The target was a nuclear transport factor 2 family protein from Staphylococcus.

Target sequence: MEGNLMELWEVTKDFISAYKERDFEKAWNLLHPEDQKIAKDFGEKDSVEKFVFQQLDQRFEKLPENTAISSRVRKNEHGVDYVLILDEKDAGHFTEPTQLFAIPLPIKESDNGYKIKLYDNEIN

Starting minibinder: VLSYDEILARLRAAFAVYWANYQRLRARALAGDDLGEVLAELDANLDRYMAAVLQFNRDFKVFHESHLREKERQ

Predicted starting complex, target first:
Amino acid sequence: MEGNLMELWEVTKDFISAYKERDFEKAWNLLHPEDQKIAKDFGEKDSVEKFVFQQLDQRFEKLPENTAISSRVRKNEHGVDYVLILDEKDAGHFTEPTQLFAIPLPIKESDNGYKIKLYDNEIN
Amino acid sequence: VLSYDEILARLRAAFAVYWANYQRLRARALAGDDLGEVLAELDANLDRYMAAVLQFNRDFKVFHESHLREKERQ
Repeated sequence: MEGNLMELWEVTKDFISAYKERDFEKAWNLLHPEDQKIAKDFGEKDSVEKFVFQQLDQRFEKLPENTAISSRVRKNEHGVDYVLILDEKDAGHFTEPTQLFAIPLPIKESDNGYKIKLYDNEIN
Repeated sequence: VLSYDEILARLRAAFAVYWANYQRLRARALAGDDLGEVLAELDANLDRYMAAVLQFNRDFKVFHESHLREKERQ
């Protein structure tokens, strides 16, 4: 972790912004290269956008108008950090803000910094 | 092999359960009703949803591999 929490937060804010603005190019550039490769297997860039956005529409259906990010990051054994997106209205109500509603957003390190990792890093 | 639509439907169903439980638990937490237990239940609810997200990832991996095999035959 070492102080990478601020980078995780910045990537998360940028990704939420890209999603809300429907800025596909910005969202694409925030995707991990492994995810970009998987998405390209489904065809042209426009088809890729639909596949990614369909998943995001499910995950972000209840995304708060104003968001906060928990200081508590859930980690898995495969190097994926799950950043927890919260409703800003609930920030500061409790001593443990990670215990409120959260949308987990998976992030993984790449050669170019931390990137959003939507697809498989959990091998059965 | 599940279709992408079915995988998404399963994720949507899991989120619906998560959201309903969250709303009930959040109301109890804000009312101060047995806060320690409610916060633990909120964490457990999130853990179950995260497990469903991980299952979506596994199902999608199978879907993607099936798509690649079909693409090779064409």

All structures and binding outcomes here were computed, and none was measured at the bench.

## Variant 1: F63L+H67N

With F63L+H67N, the complex was predicted to form less readily than with the starting design, which remained the baseline. In the binder's second helix, F63 had rested against target F42 and F51, while H67 touched F42 and hydrogen-bonded to the target backbone at D41. The variant could not be placed reliably, so the fate of those contacts was unclear.

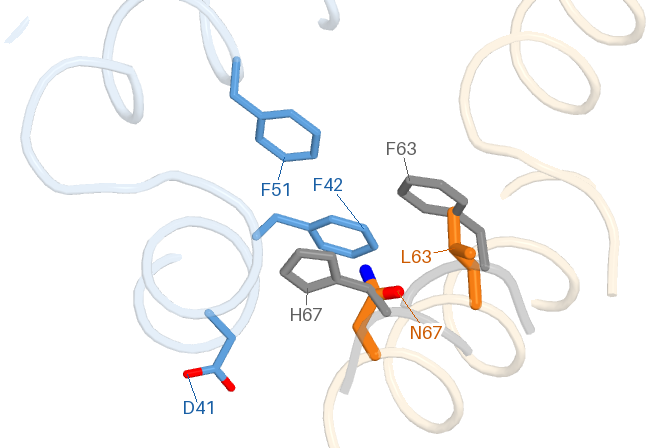
F63L+H67N beside target D41, F42 and F51, with old side chains in gray, new ones in orange and target residues in blue. In every panel, a dashed line is a polar contact in that particular model; a bond that most other predictions lack is treated as absent in the text.

## Variant 2: L8Y

I read the prediction for L8Y as a loss for binding. On the first helix, the leucine had touched target Q54. The tyrosine also reached Q55 and Q58 and hydrogen-bonded to the target backbone. However, binder Y4 lost its hydrogen bond to target F51, and binder F15 and Y18 left target F101, suggesting that the larger ring unsettled the rest of the helix.

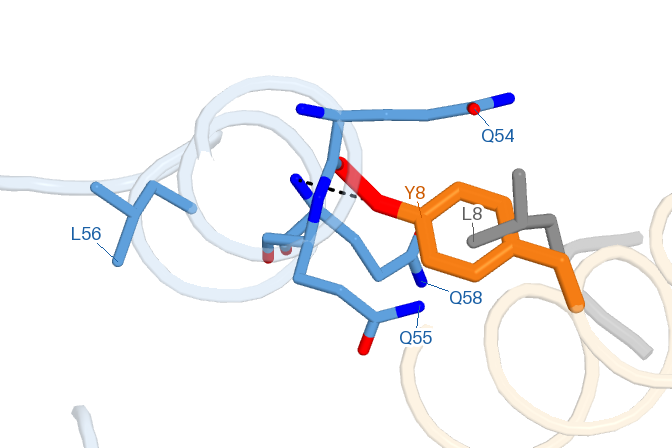
L8Y with target Q54, Q55 and Q58.

## Variant 3: V53L+N57H+H67R

Modelling V53L+N57H+H67R gave essentially unaltered binding, and the baseline stood. Along the second helix, L53 reached target Y82, and H57 added hydrogen bonds to the target backbone at L118 and D120. Binder R67 stayed against target F42 but lacked the histidine's bond to D41. Gains and losses may have cancelled.

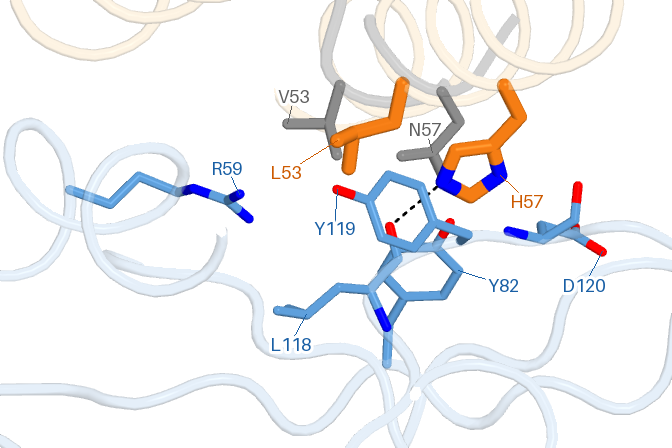
V53L+N57H with target Y82, L118, Y119 and D120.

## Variant 4: L8M+Y49W+F60L

Introducing L8M+Y49W+F60L lowered predicted binding sharply and left no trustworthy pose. Binder L8 had touched target Q54, binder Y49 had lain on target P104, and binder F60 had sat among target I38, F42 and Y119. A leucine might underfill that hydrophobic patch, or a tryptophan crowd the proline, but the effects could not be separated.

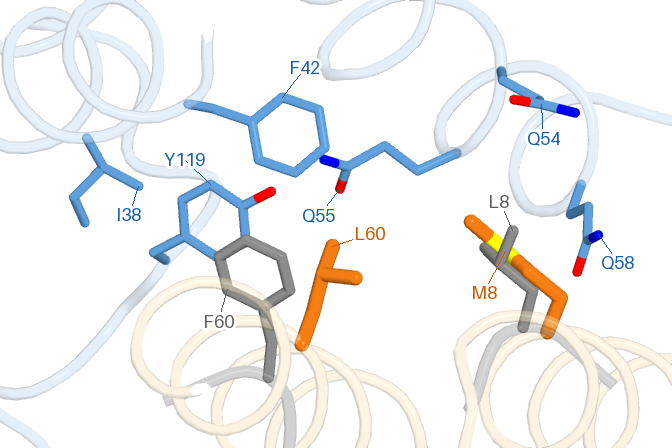
L8M+F60L with target I38, F42, Q54 and Y119.

## Variant 5: L30Y+Y49F

When L30Y+Y49F went into the binder, predicted affinity rose, and this became the baseline. Near the end of the first helix, L30 had touched only target F94. The tyrosine kept that contact, added H93 and hydrogen-bonded to D90, a good match for a site with rings beside a carboxylate. Binder F49, now without a hydroxyl, stayed on target P104 and also met R59. Either mutation could have supplied the gain.

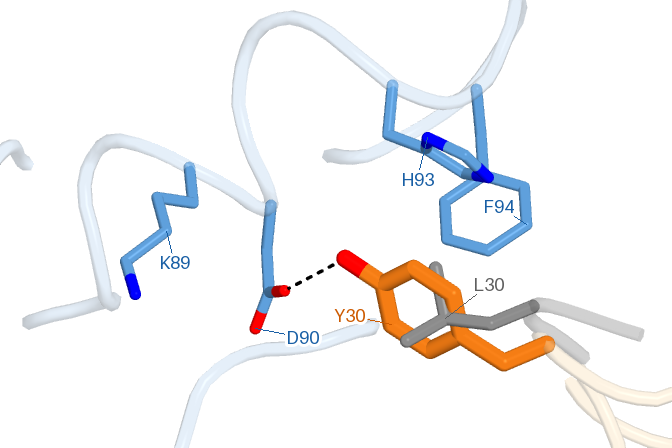
L30Y with target D90, H93 and F94.

## Variant 6: Y4A+Y22W

After Y4A+Y22W, the complex was expected to form far less readily, and its geometry was uncertain. Both tyrosines lay on the first helix, Y4 against target K50 and F51, and Y22 against target L100, F101 and A102, with hydrogen bonds to D90 and the L100 backbone. Alanine removed one ring, and tryptophan enlarged the other while dropping its hydroxyl. Either could have been costly.

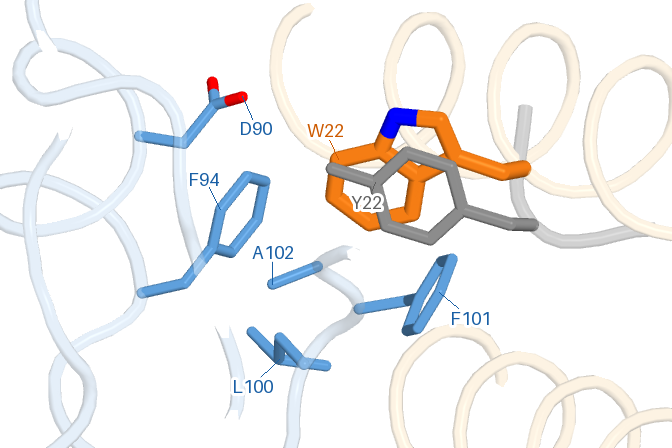
Y22W with target D90, L100, F101 and A102.

## Variant 7: L11S+F49Y+L54R

L11S+F49Y+L54R amounted to a predicted loss for binding. Binder L11 had packed against target Q55, whereas the serine only grazed Q58. Restoring binder Y49 preserved the contacts with target R59 and P104, and binder R54 reached target I123. I suspected the lost leucine packing, though nothing isolated it.

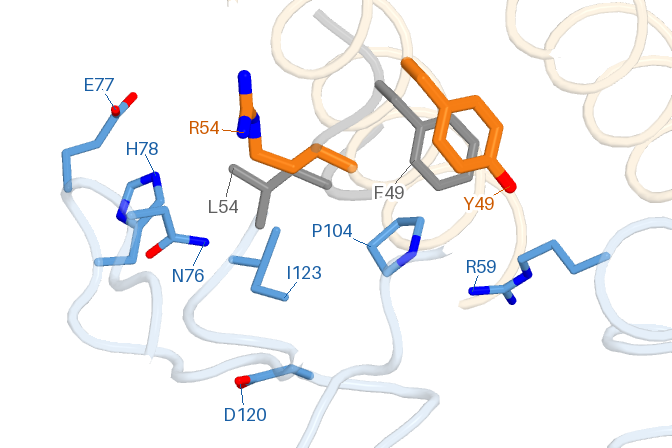
F49Y+L54R with target R59, P104 and I123.

## Variant 8: Y22F+M50G+L68F

The calculation for Y22F+M50G+L68F returned severely impaired binding and no dependable placement. Binder Y22 lost its hydrogen-bonding hydroxyl, and binder L68, which had touched target D41, became bulkier. Binder M50 had lain across target R74, N76 and Y82. Glycine removed that side chain and, being a poor helix former, may also have loosened the second helix.

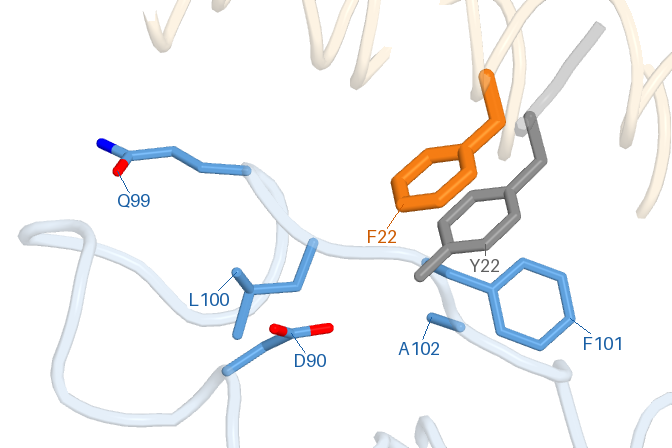
Y22F with target D90, L100, F101 and A102.

## Variant 9: N57I+H64L

Introducing N57I+H64L greatly reduced modelled binding, leaving the pose unresolved. Binder N57 had hydrogen-bonded to the target backbone at D120, and binder H64 to target D41 while packing against I38 and F42. Neither aliphatic side chain could make such bonds, so I inferred that polarity mattered at one or both of these second-helix positions.

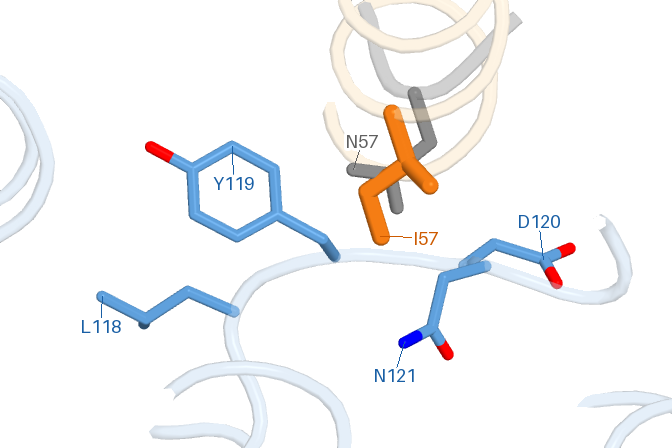
N57I, superimposed on the baseline pose, with target Y119, D120 and N121.

## Variant 10: W19K+H67W

With W19K+H67W in the binder, computed affinity fell. Binder W19 had packed against target K62 and A102, whereas the lysine touched F101 and formed a salt bridge with E61. Binder W67 lay against target D41 and F42 without the histidine's backbone hydrogen bond. The whole pose shifted, and the new charge pair apparently did not repay what was lost.

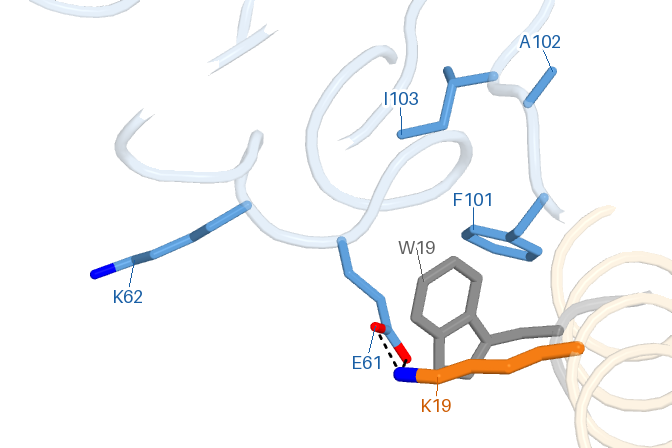
W19K with target E61, K62, F101 and A102.

## Variant 11: R12Q+F63Y

A binder carrying R12Q+F63Y was predicted to form the complex less readily. Binder Q12 still touched target Q58 but lacked the arginine residue's hydrogen bonds to Q54 and Q58. Binder Y63 kept target F42 and added F51, while binder K71 lost its bond to target D41, and binder W19 and M50 each lost some packing. The contacts did not single out either mutation.

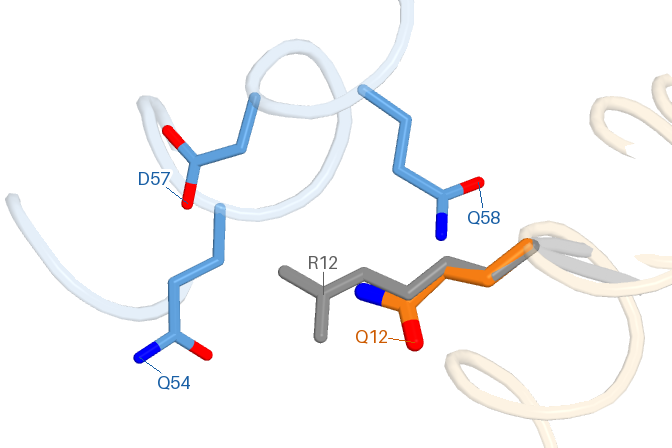
R12Q with target Q54, D57 and Q58.

## Variant 12: Y22W+K61L+H67Y

I took Y22W+K61L+H67Y to be a heavy loss for predicted binding, with no credible pose to inspect. Binder K61 had touched target I123, and binder H67 had engaged target D41 and F42. Y22W had now appeared in two large losses, hinting that an indole fitted poorly against target L100, F101 and A102, although it had company both times.

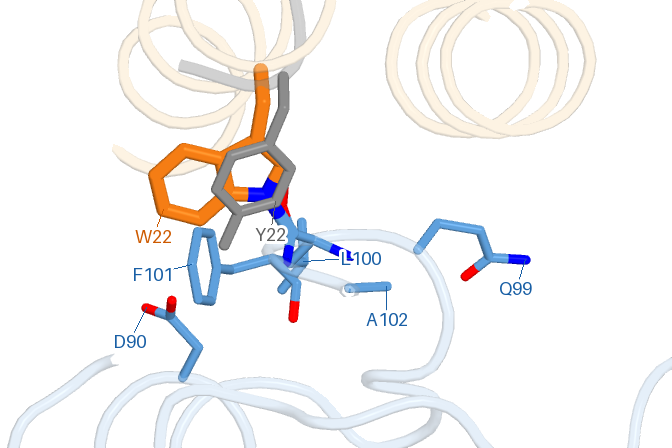
Y22W beside target D90, Q99, L100 and F101.

## Variant 13: Y18K+M50Q

For Y18K+M50Q, the model reported badly impaired binding. Binder K18 retained the hydrogen bond to the target backbone at A102 but lost the ring's packing against A102 and P104. Binder Q50 touched target P104 instead of R74, N76 and Y82. Hydrophobic packing at one or both positions seemed important, even with the hydrogen bond preserved.

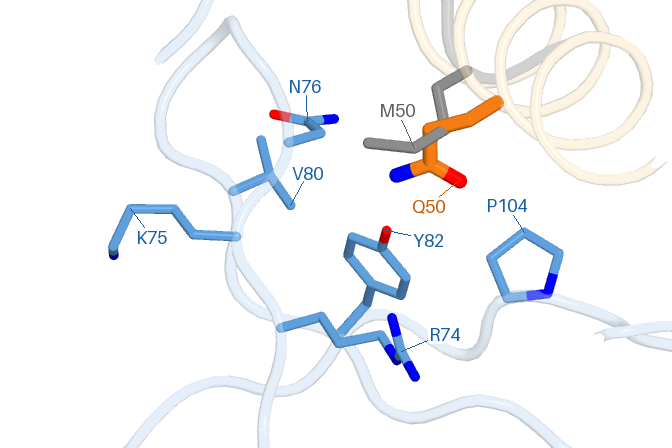
M50Q with target R74, N76, Y82 and P104.

## Variant 14: R12N

Introducing R12N raised predicted binding, and the mutation joined the baseline. The asparagine stayed against target Q58 without the earlier hydrogen bonds, and on the other helix binder L54 gained contact with target I123. These changes did not readily explain the gain. They did suggest that losing the same bonds was not enough to account for the R12Q+F63Y result.

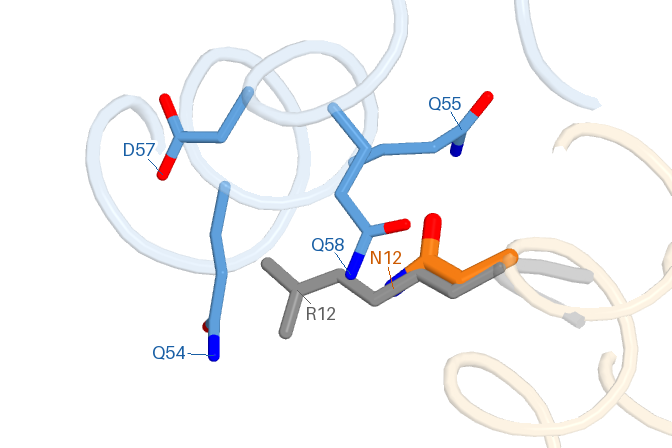
R12N with target Q54, Q55, D57 and Q58.

## Variant 15: L2M+L39Q+L54D

When L2M+L39Q+L54D was added, modelled affinity rose, and all three mutations were carried forward. Binder L39 had touched target P97, and the glutamine also reached T98 and hydrogen-bonded to the Q99 backbone, as an amide can along an exposed loop. Binder Y4 and Y22 gained hydrogen bonds to target Y119 and L100, respectively.

Binder position 2 made no consistent contact before or after. Binder D54 still touched target I123 but brought its negative charge close to E77. L39Q therefore looked the likeliest contributor, though it was never tested alone.

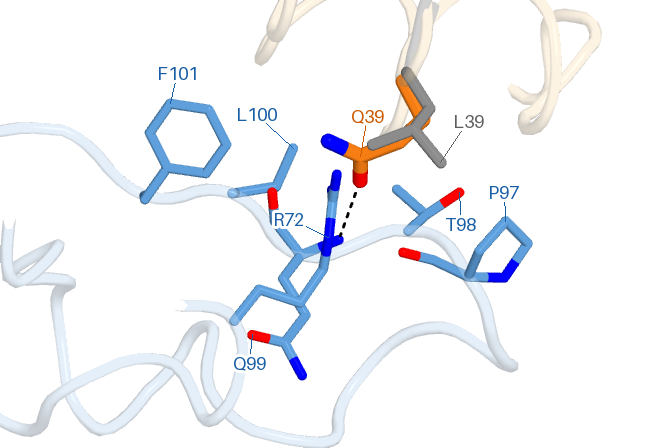
L39Q with target P97, T98 and Q99.

## Variant 16: Q39T

With Q39T, the complex was expected to form about as readily, so the baseline kept glutamine. The threonine gave up the loop packing and the bond to target Q99 but hydrogen-bonded to target T98. This loop seemed to accept more than one kind of polar partner.

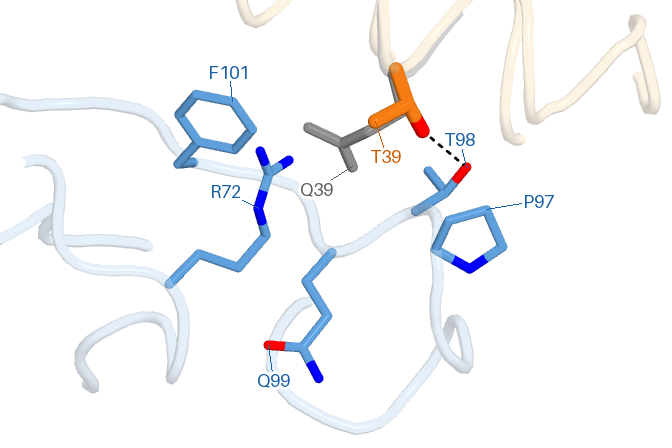
Q39T with target P97, T98 and Q99.

## Variant 17: Y22E+F49V

As modelled, Y22E+F49V was a large loss for binding. Binder E22 kept only target F101, losing L100 and A102, and binder V49 kept target P104 but no longer reached R59. Both mutations removed an aromatic ring, and the smaller packing surface probably contributed.

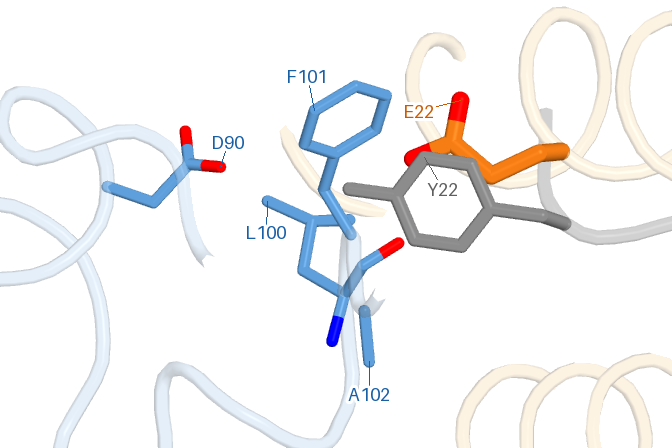
Y22E with target D90, L100, F101 and A102.

## Variant 18: Y22F+R26K

The prediction for Y22F+R26K was roughly unaltered binding, and neither mutation was kept. Binder F22 lost the backbone hydrogen bond but still covered target L100, F101 and A102. A turn further along, binder K26 preserved the salt bridge to target D90 and touched L100. The ring at position 22 thus seemed to matter more than its hydroxyl, which shifted my suspicion in variant 8 toward M50G or L68F.

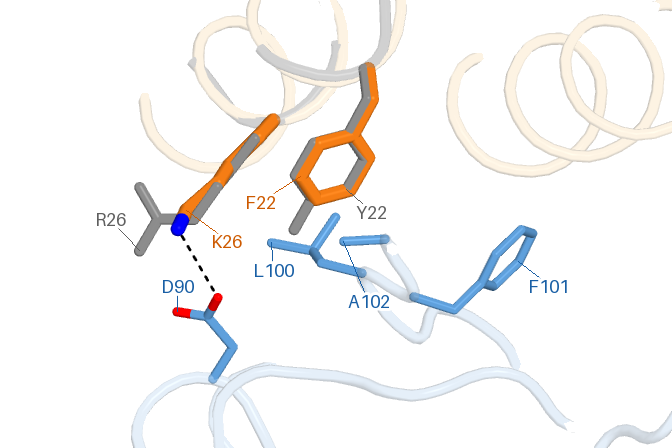
Y22F+R26K with target D90, L100, F101 and A102.

## Variant 19: R10K

Introducing R10K left predicted binding intact and the baseline unchanged. Neither side chain at this first-helix position engaged the target consistently, and the positive charge was conserved.

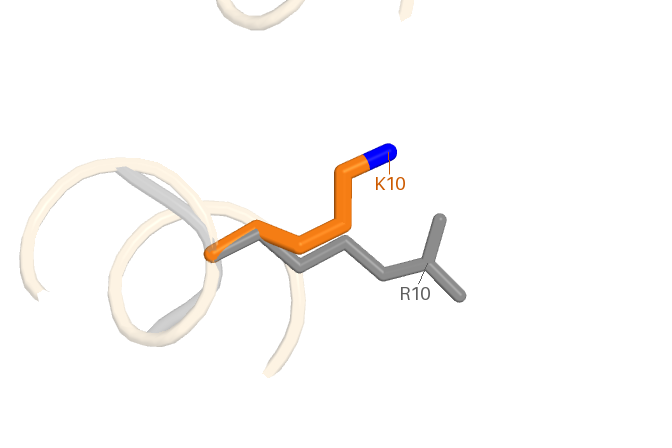
R10K, with no target residue near enough to draw.

## The best design and what the predictions favored

Variant 15 ranked highest, with predicted binding far better than the starting design's and a confidently modelled interface. It carried L2M+R12N+L30Y+L39Q+Y49F+L54D.

Final sequence: VMSYDEILARLNAAFAVYWANYQRLRARAYAGDDLGEVQAELDANLDRFMAAVDQFNRDFKVFHESHLREKERQ

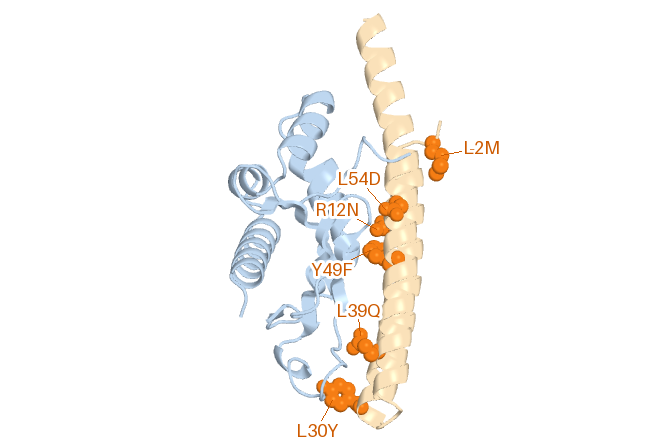
The whole final complex, with the target in pale blue, the binder in pale orange and side chains that differ from the start as orange spheres.

The predictions favored broad aromatic packing along the first helix. Binder Y18, W19 and Y22 covered the target stretch from L100 to P104, and position 22 appeared to accept tyrosine or phenylalanine. Target D90 was met by arginine or lysine at binder position 26 and by binder Y30, whose ring also lay against target H93 and F94. At the other end, binder Y4, L8, L11 and F15 followed the target from K50 to K62. Leucine outranked tyrosine at position 8, and asparagine outranked arginine at position 12.

On the second helix, the favored design set hydrophobic L46, F49 and M50 against the surface around target Y82, L84 and P104, and aromatic F60 and F63 around target F42. Polar groups accompanied that packing: glutamine or threonine at binder position 39 for the target loop around T98, a hydrogen-bonding side chain at 57 for the target backbone at D120, and histidines at 64 and 67 for target D41. Binder D43 and D47 paired with target R74, although neither was varied.

The predictions argued against stripping rings from binder positions 4, 18, 19, 22, 49 and 60, putting tryptophan at 22 or 49, replacing M50 with glycine or glutamine, and making 57 and 64 aliphatic. All these warnings came from combined mutations, so each remained tentative. Overall, an extra hydrogen bond or salt bridge did not help predicted binding when it came at the expense of the existing aromatic packing.